# Designing a minibinder for an NlpC/P60 domain-containing protein

The target was an NlpC/P60 domain-containing protein from the Patescibacteria group.

Target sequence: MARIKLINQLKLEIEKYLGLPYFTNKPPIKTENNALVGKGDSKEIALTTIELANKLNINLLDLSPIEIYRFQKKHGIGIDCSGLIYHLSNFYYYLKTGKDIKSKLIGTEGKRGPRRLSANLLTGHPNAKEIKNLQDIQTSDLIRMDQGKHVIFIVEKLNNTIYYVHSSEKTKQKGVHYGQIKITNPDKSLKYQQWSDKTIENKKYPSLFNPKLGDGIFRLNCLS

Starting binder sequence: MKKVRKKAKELIPELKAKYNQLKKMFPDPNDPGDAAELQLTYIKFAARKIDKALKELKKEDPDLDLEKARKILKKTHKKFRKKL

All structures and binding effects described here were predicted by computation rather than measured.

## The start of binder helix 2 and its surroundings

The first candidate, E37Q, left predicted affinity essentially unchanged. Binder E37, in helix 2, had hydrogen-bonded to target S42 and rested against target S42, K43 and A46, and glutamine did the same without the charge. Salt bridges from binder D34 to target K43 and from binder K78 to target D62 disappeared at no evident net cost. The starting design remained the running best.

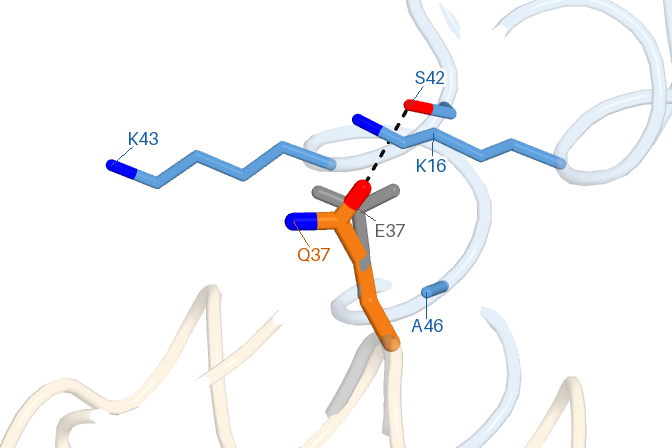
Binder change E37Q beside target K16, S42, K43 and A46, with the old side chain gray, the new one orange and target residues blue. In every panel, a dashed line is a polar contact in that particular model; a bond that most other predictions lack is treated as absent in the text.

With P32I and K78T together, predicted affinity decreased. Isoleucine packed against target L47, which the proline in helix 2 had only grazed. In helix 3, however, the short threonine could not replace the lysine's salt bridge to target D62, and binder A36 lost contact with target I50. That bridge had also vanished in E37Q without harm, so its loss alone was an unconvincing explanation. Neither change was kept.

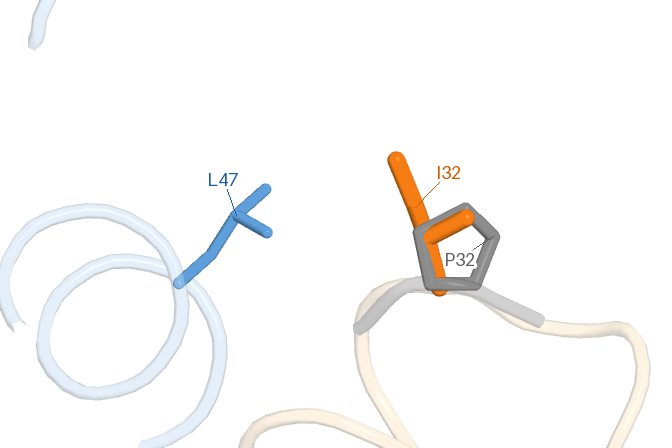
Binder change P32I beside target L47.

E37P brought a large predicted loss and was discarded. The model could not place this binder reliably, so there were no new contacts to compare with the glutamate's. Proline lacks a backbone amide hydrogen and fits poorly beyond a helix's first turn, so it may have distorted helix 2.

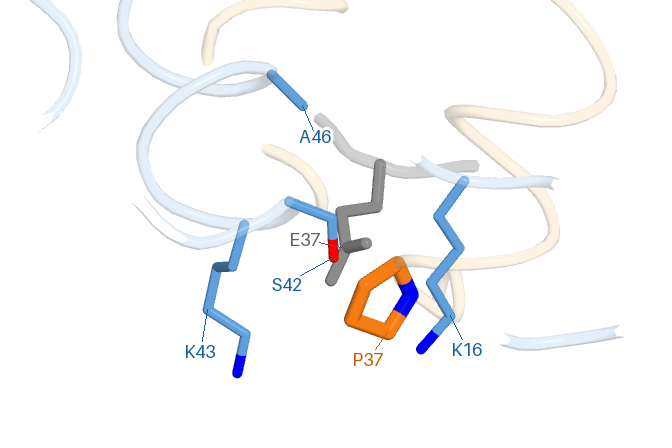
Binder change E37P, laid onto the earlier design's pose, with target K16, S42, K43 and A46.

The candidate carrying D34W and Q39F underperformed badly in silico. Tryptophan lay against target K43 but gave up the aspartate's salt bridge, while phenylalanine kept the glutamine's contact with target I50 and also reached target L61. Elsewhere, binder E37 left target A46 and paired with target K16, binder Q21 met target L12, and binder A36 and K74 lost their packing on target I50 and D62, respectively. The rings may have shifted how the helix sat, though neither could be blamed individually. The starting design stayed in place.

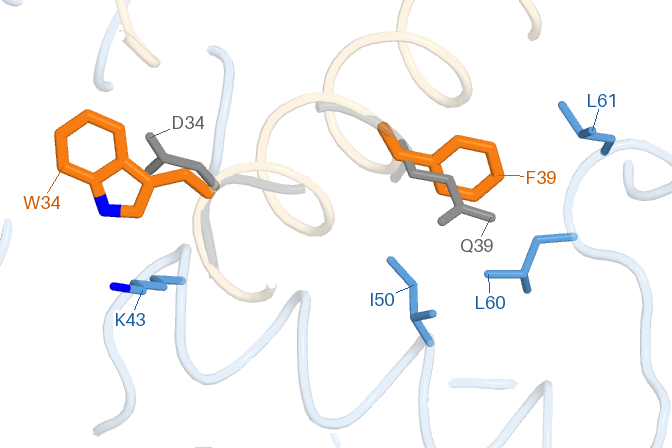
Binder changes Q39F and D34W with target K43, I50, L60 and L61.

Predicted affinity increased with E37G, which became the running best. Glycine gave up the hydrogen bond to target S42 and only brushed target A46, while binder P32 now packed on target L47. Glycine usually costs helix stability, so the benefit plausibly came from room: without a long polar side chain in the way, helix 2 could settle better against the target.

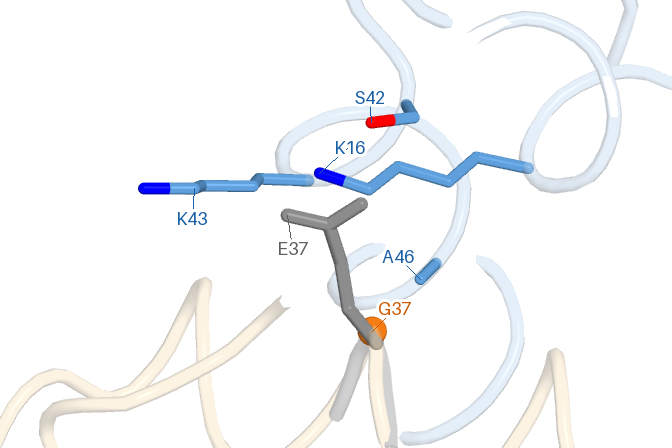
Binder change E37G with target K16, S42, K43 and A46.

Combining G37K with Q39M made the binder far less likely to bind, by the model, and the pair was dropped. No trustworthy binding mode emerged. Lysine restored bulk where glycine had left space and put a positive charge near target K16 and K43. That was a reasonable suspect, but the methionine replacing the glutamine beside target I50 could also have contributed.

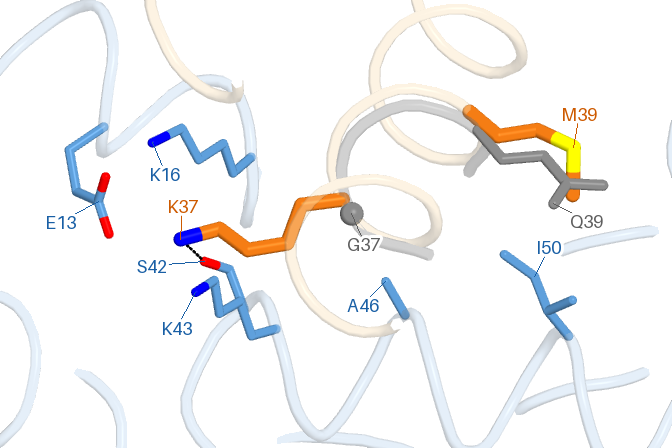
Binder changes G37K and Q39M with target E13, K16, S42, K43, A46 and I50.

## Binder helix 2 against target L60 and L61

For I43R, predicted affinity was much lower than for the running best. Binder I43 had packed against target L60 and L61. Arginine still touched L61 and hydrogen-bonded to the target backbone at L61 and L63, but it lost L60. Further along the helix, binder P32 and A36 came away from target L47, and binder Q39 from target I50, although binder Q21 gained contact with target L12. The hydrogen bonds apparently could not make up for placing a long, charged side chain on a hydrophobic patch, and isoleucine was retained.

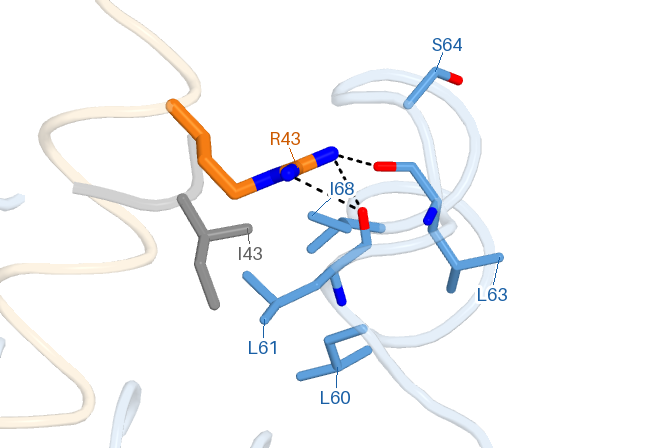
Binder change I43R with target L60, L61, L63, S64 and I68.

I43M also produced a large predicted loss and was set aside. Methionine packed on the same target leucines, and the only contact lost was the salt bridge from binder K78 to target D62, so the contacts did not explain the size of the drop. Together with the arginine result, it suggested that this site favored the compact, branched shape of isoleucine and that hydrophobicity alone was insufficient.

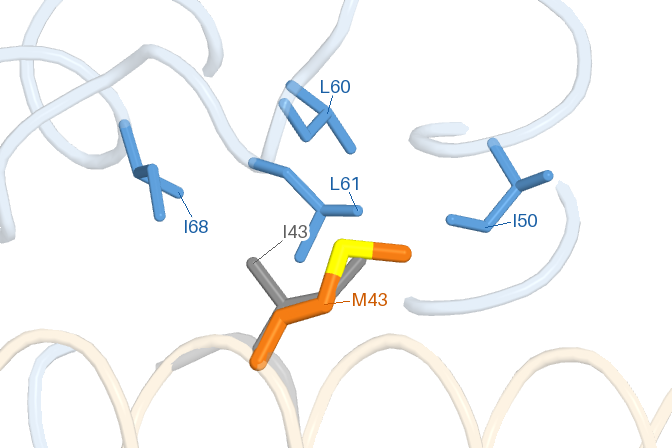
Binder change I43M with target I50, L60, L61 and I68.

## The flanking helices and the middle of helix 2

A candidate with M25E and R81K outperformed the running best in silico and replaced it. In helix 1, glutamate preserved the methionine's packing on target L12 and K16 and added a salt bridge to K16, despite lying near the like charge of target E13. In helix 3, lysine made only slight contact with target L61, where arginine had packed. The new bridge offered a plausible reason for the gain, but neither change was tested alone.

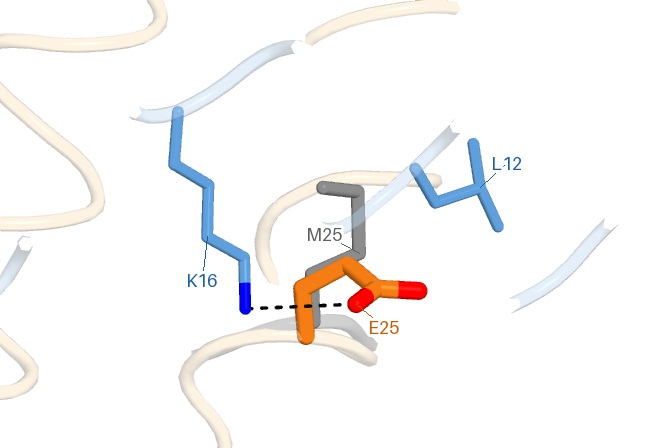
Binder change M25E beside target L12 and K16.

L40F with K74I gave a predicted gain, and both changes were carried forward. Binder L40 had rested on target A46 and T49. The larger ring kept those contacts and extended to target L20, I50, L60, I68 and Q72, filling a mostly hydrophobic pocket. In helix 3, isoleucine still packed on target D62 but lacked the lysine's hydrogen bond to its backbone. Binder K44, meanwhile, left target I68 and gained a hydrogen bond to the backbone of target K16. The ring was the most visible difference, though the gain belonged to the pair.

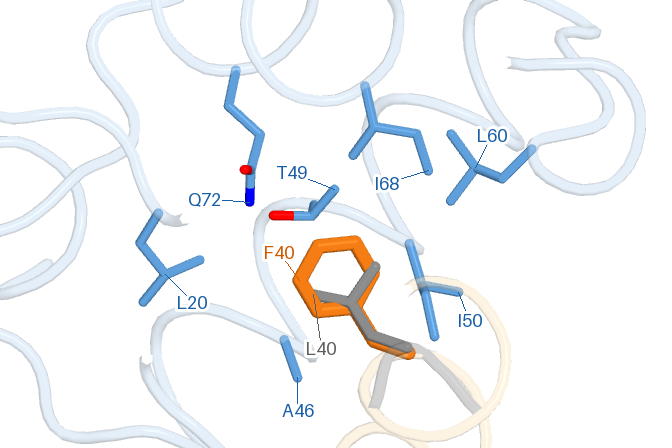
Binder change L40F among target L20, A46, T49, I50, L60, I68 and Q72.

Predicted affinity held steady with R70S and K81F, both in helix 3. Serine lost the arginine's salt bridge to target E67 and its hydrogen bond to the backbone of target D62. Phenylalanine packed on target L61 more fully than lysine had, and binder Q39 regained target I50. Either the effects offset each other or neither position mattered much, and the running best stood.

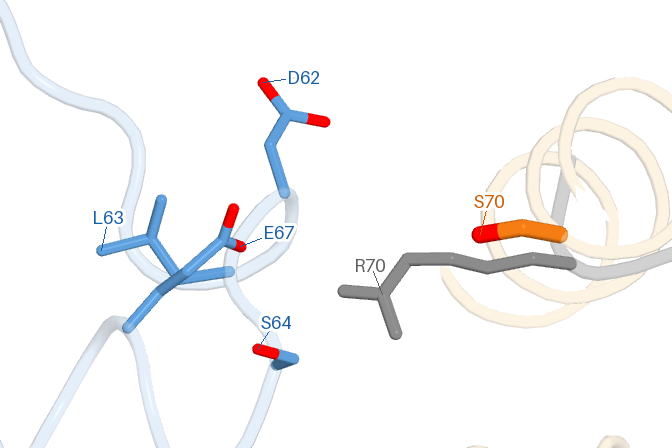
Binder change R70S with target D62, L63, S64 and E67.

E25Q together with F40L performed about as well in silico as the running best and was not adopted. Glutamine kept the packing on target L12 and K16, exchanging the salt bridge for a backbone hydrogen bond with K16 and removing the like charge near target E13. Leucine retreated to target A46 and T49. Binder K44 traded its bond to the target K16 backbone for packing on target I68, and binder R70 lost its links to target D62 and E67. Neither the bridge at position 25 nor the ring at position 40 appeared essential, which cautioned against crediting them with the earlier gains.

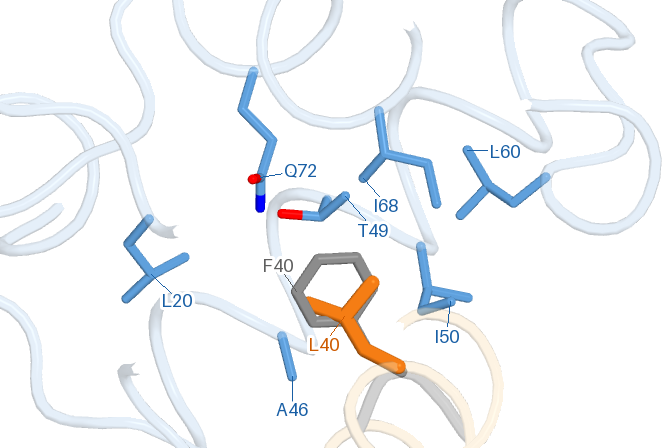
Binder change F40L among target L20, A46, T49, I50, L60, I68 and Q72.

## Along the length of helix 2

G33F and Q39D yielded neither a predicted gain nor a loss. Glycine had scarcely reached target K43, whereas phenylalanine lay across target K43, E44 and L47. Aspartate packed on target I50, which the glutamine had only skimmed. In exchange, binder P32 lost target L47 and binder F40 lost target L20, so packing seemed to have been redistributed without net benefit. The changes were not kept.

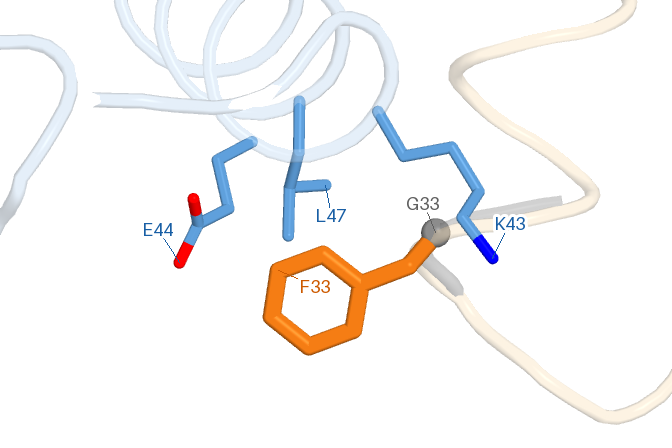
Binder change G33F with target K43, E44 and L47.

With D51N, predicted affinity was about the same, and the running best was unchanged. Aspartate and asparagine both rested on target P65. They are similar in size and proline offers no charged partner, so the binder's charge probably mattered little here.

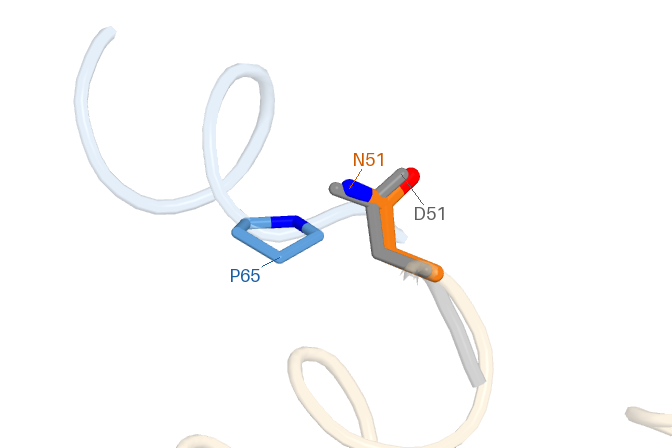
Binder change D51N beside target P65.

The pairing of F40L and K44Q was about as likely to bind, by the model, as the running best, and did not replace it. Leucine again touched only target A46 and T49. Glutamine lost the lysine's hydrogen bonds to the target backbone at K16 and L18, and lay loosely near target L18, G19, L20, I68 and Q72. New packing of binder K18 and T41 on target E15, and of binder A36 on target I50, may have compensated.

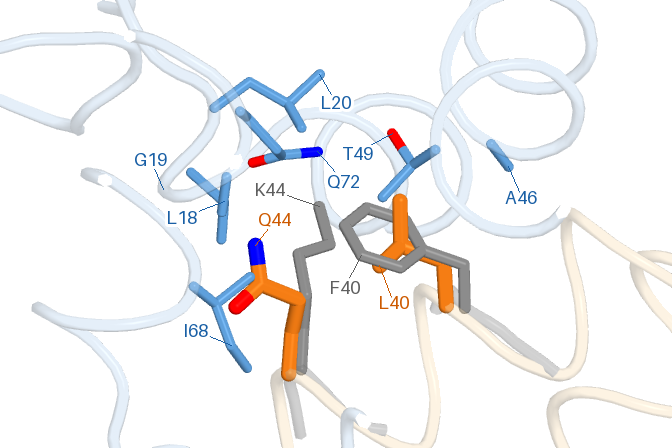
Binder changes F40L and K44Q with target L18, G19, L20, A46, T49, I68 and Q72.

G33K with E67K made no appreciable difference to predicted affinity and was not carried forward. Lysine at position 33 packed on target K43 and formed a salt bridge with target E44, which glycine could not do, but binder P32 again lost target L47. Binder position 67, in helix 3, made no lasting target contact with either charge. As with phenylalanine, a side chain at position 33 seemed to gain contacts at its neighbor's expense.

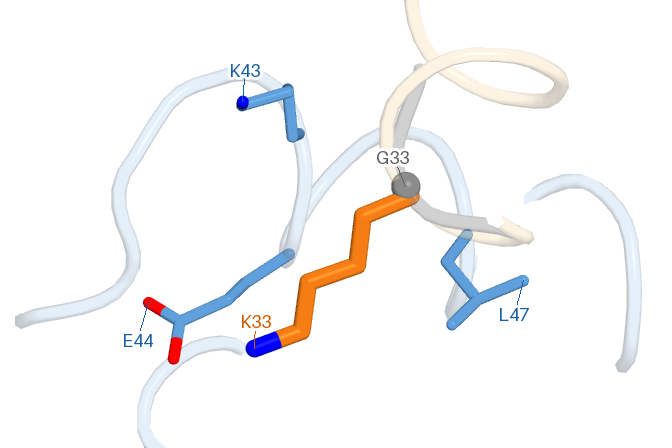
Binder change G33K with target K43, E44 and L47.

## What the target wants from a binder

The best design overall carried M25E, E37G, L40F, K74I and R81K. Its predicted affinity was much higher than that of the starting design, and its interface was modelled with confidence.

Final binder sequence: MKKVRKKAKELIPELKAKYNQLKKEFPDPNDPGDAAGLQFTYIKFAARKIDKALKELKKEDPDLDLEKARKILIKTHKKFKKKL

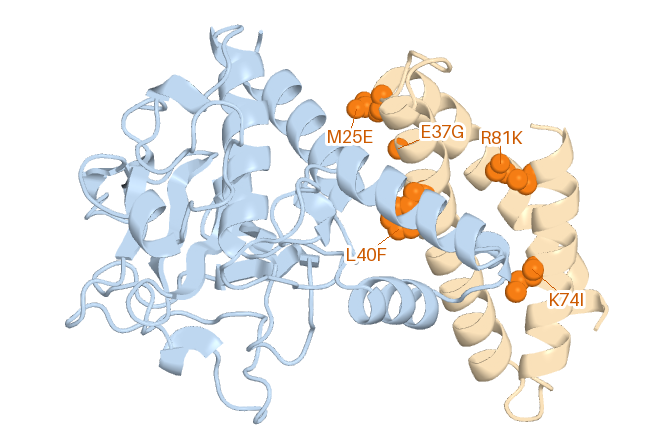
The final complex, with the target pale blue, the binder pale orange and side chains that differ from the start shown as orange spheres.

The predictions favored a binder whose helix 2 lay closely along the target's hydrophobic surface. The clearest preferences, each isolated by single changes, were for glycine at binder position 37, by target A46, and isoleucine at 43, against target L60 and L61. Binder position 40 suited a hydrophobic side chain: phenylalanine filled more of the pocket, but leucine was tolerated in both combinations that restored it. Binder P32 and A36 covered target L47, while binder A47, R48 and D51 rested on target P65.

Around this core, the favored design paired binder K18, E25, D34, R70 and K78 with target E15, K16, K43, E67 and D62, respectively, and binder K44 bonded to the target backbone. These polar contacts seemed more negotiable, since several were lost without a predicted penalty.

The predictions argued against proline at binder position 37 and against arginine or methionine at 43. They also disfavored the pairs D34W with Q39F, G37K with Q39M and, less severely, P32I with K78T. A short polar residue at binder position 39 was therefore the safer choice, and extra contacts at 33 or 81 brought no predicted benefit in the combinations tried.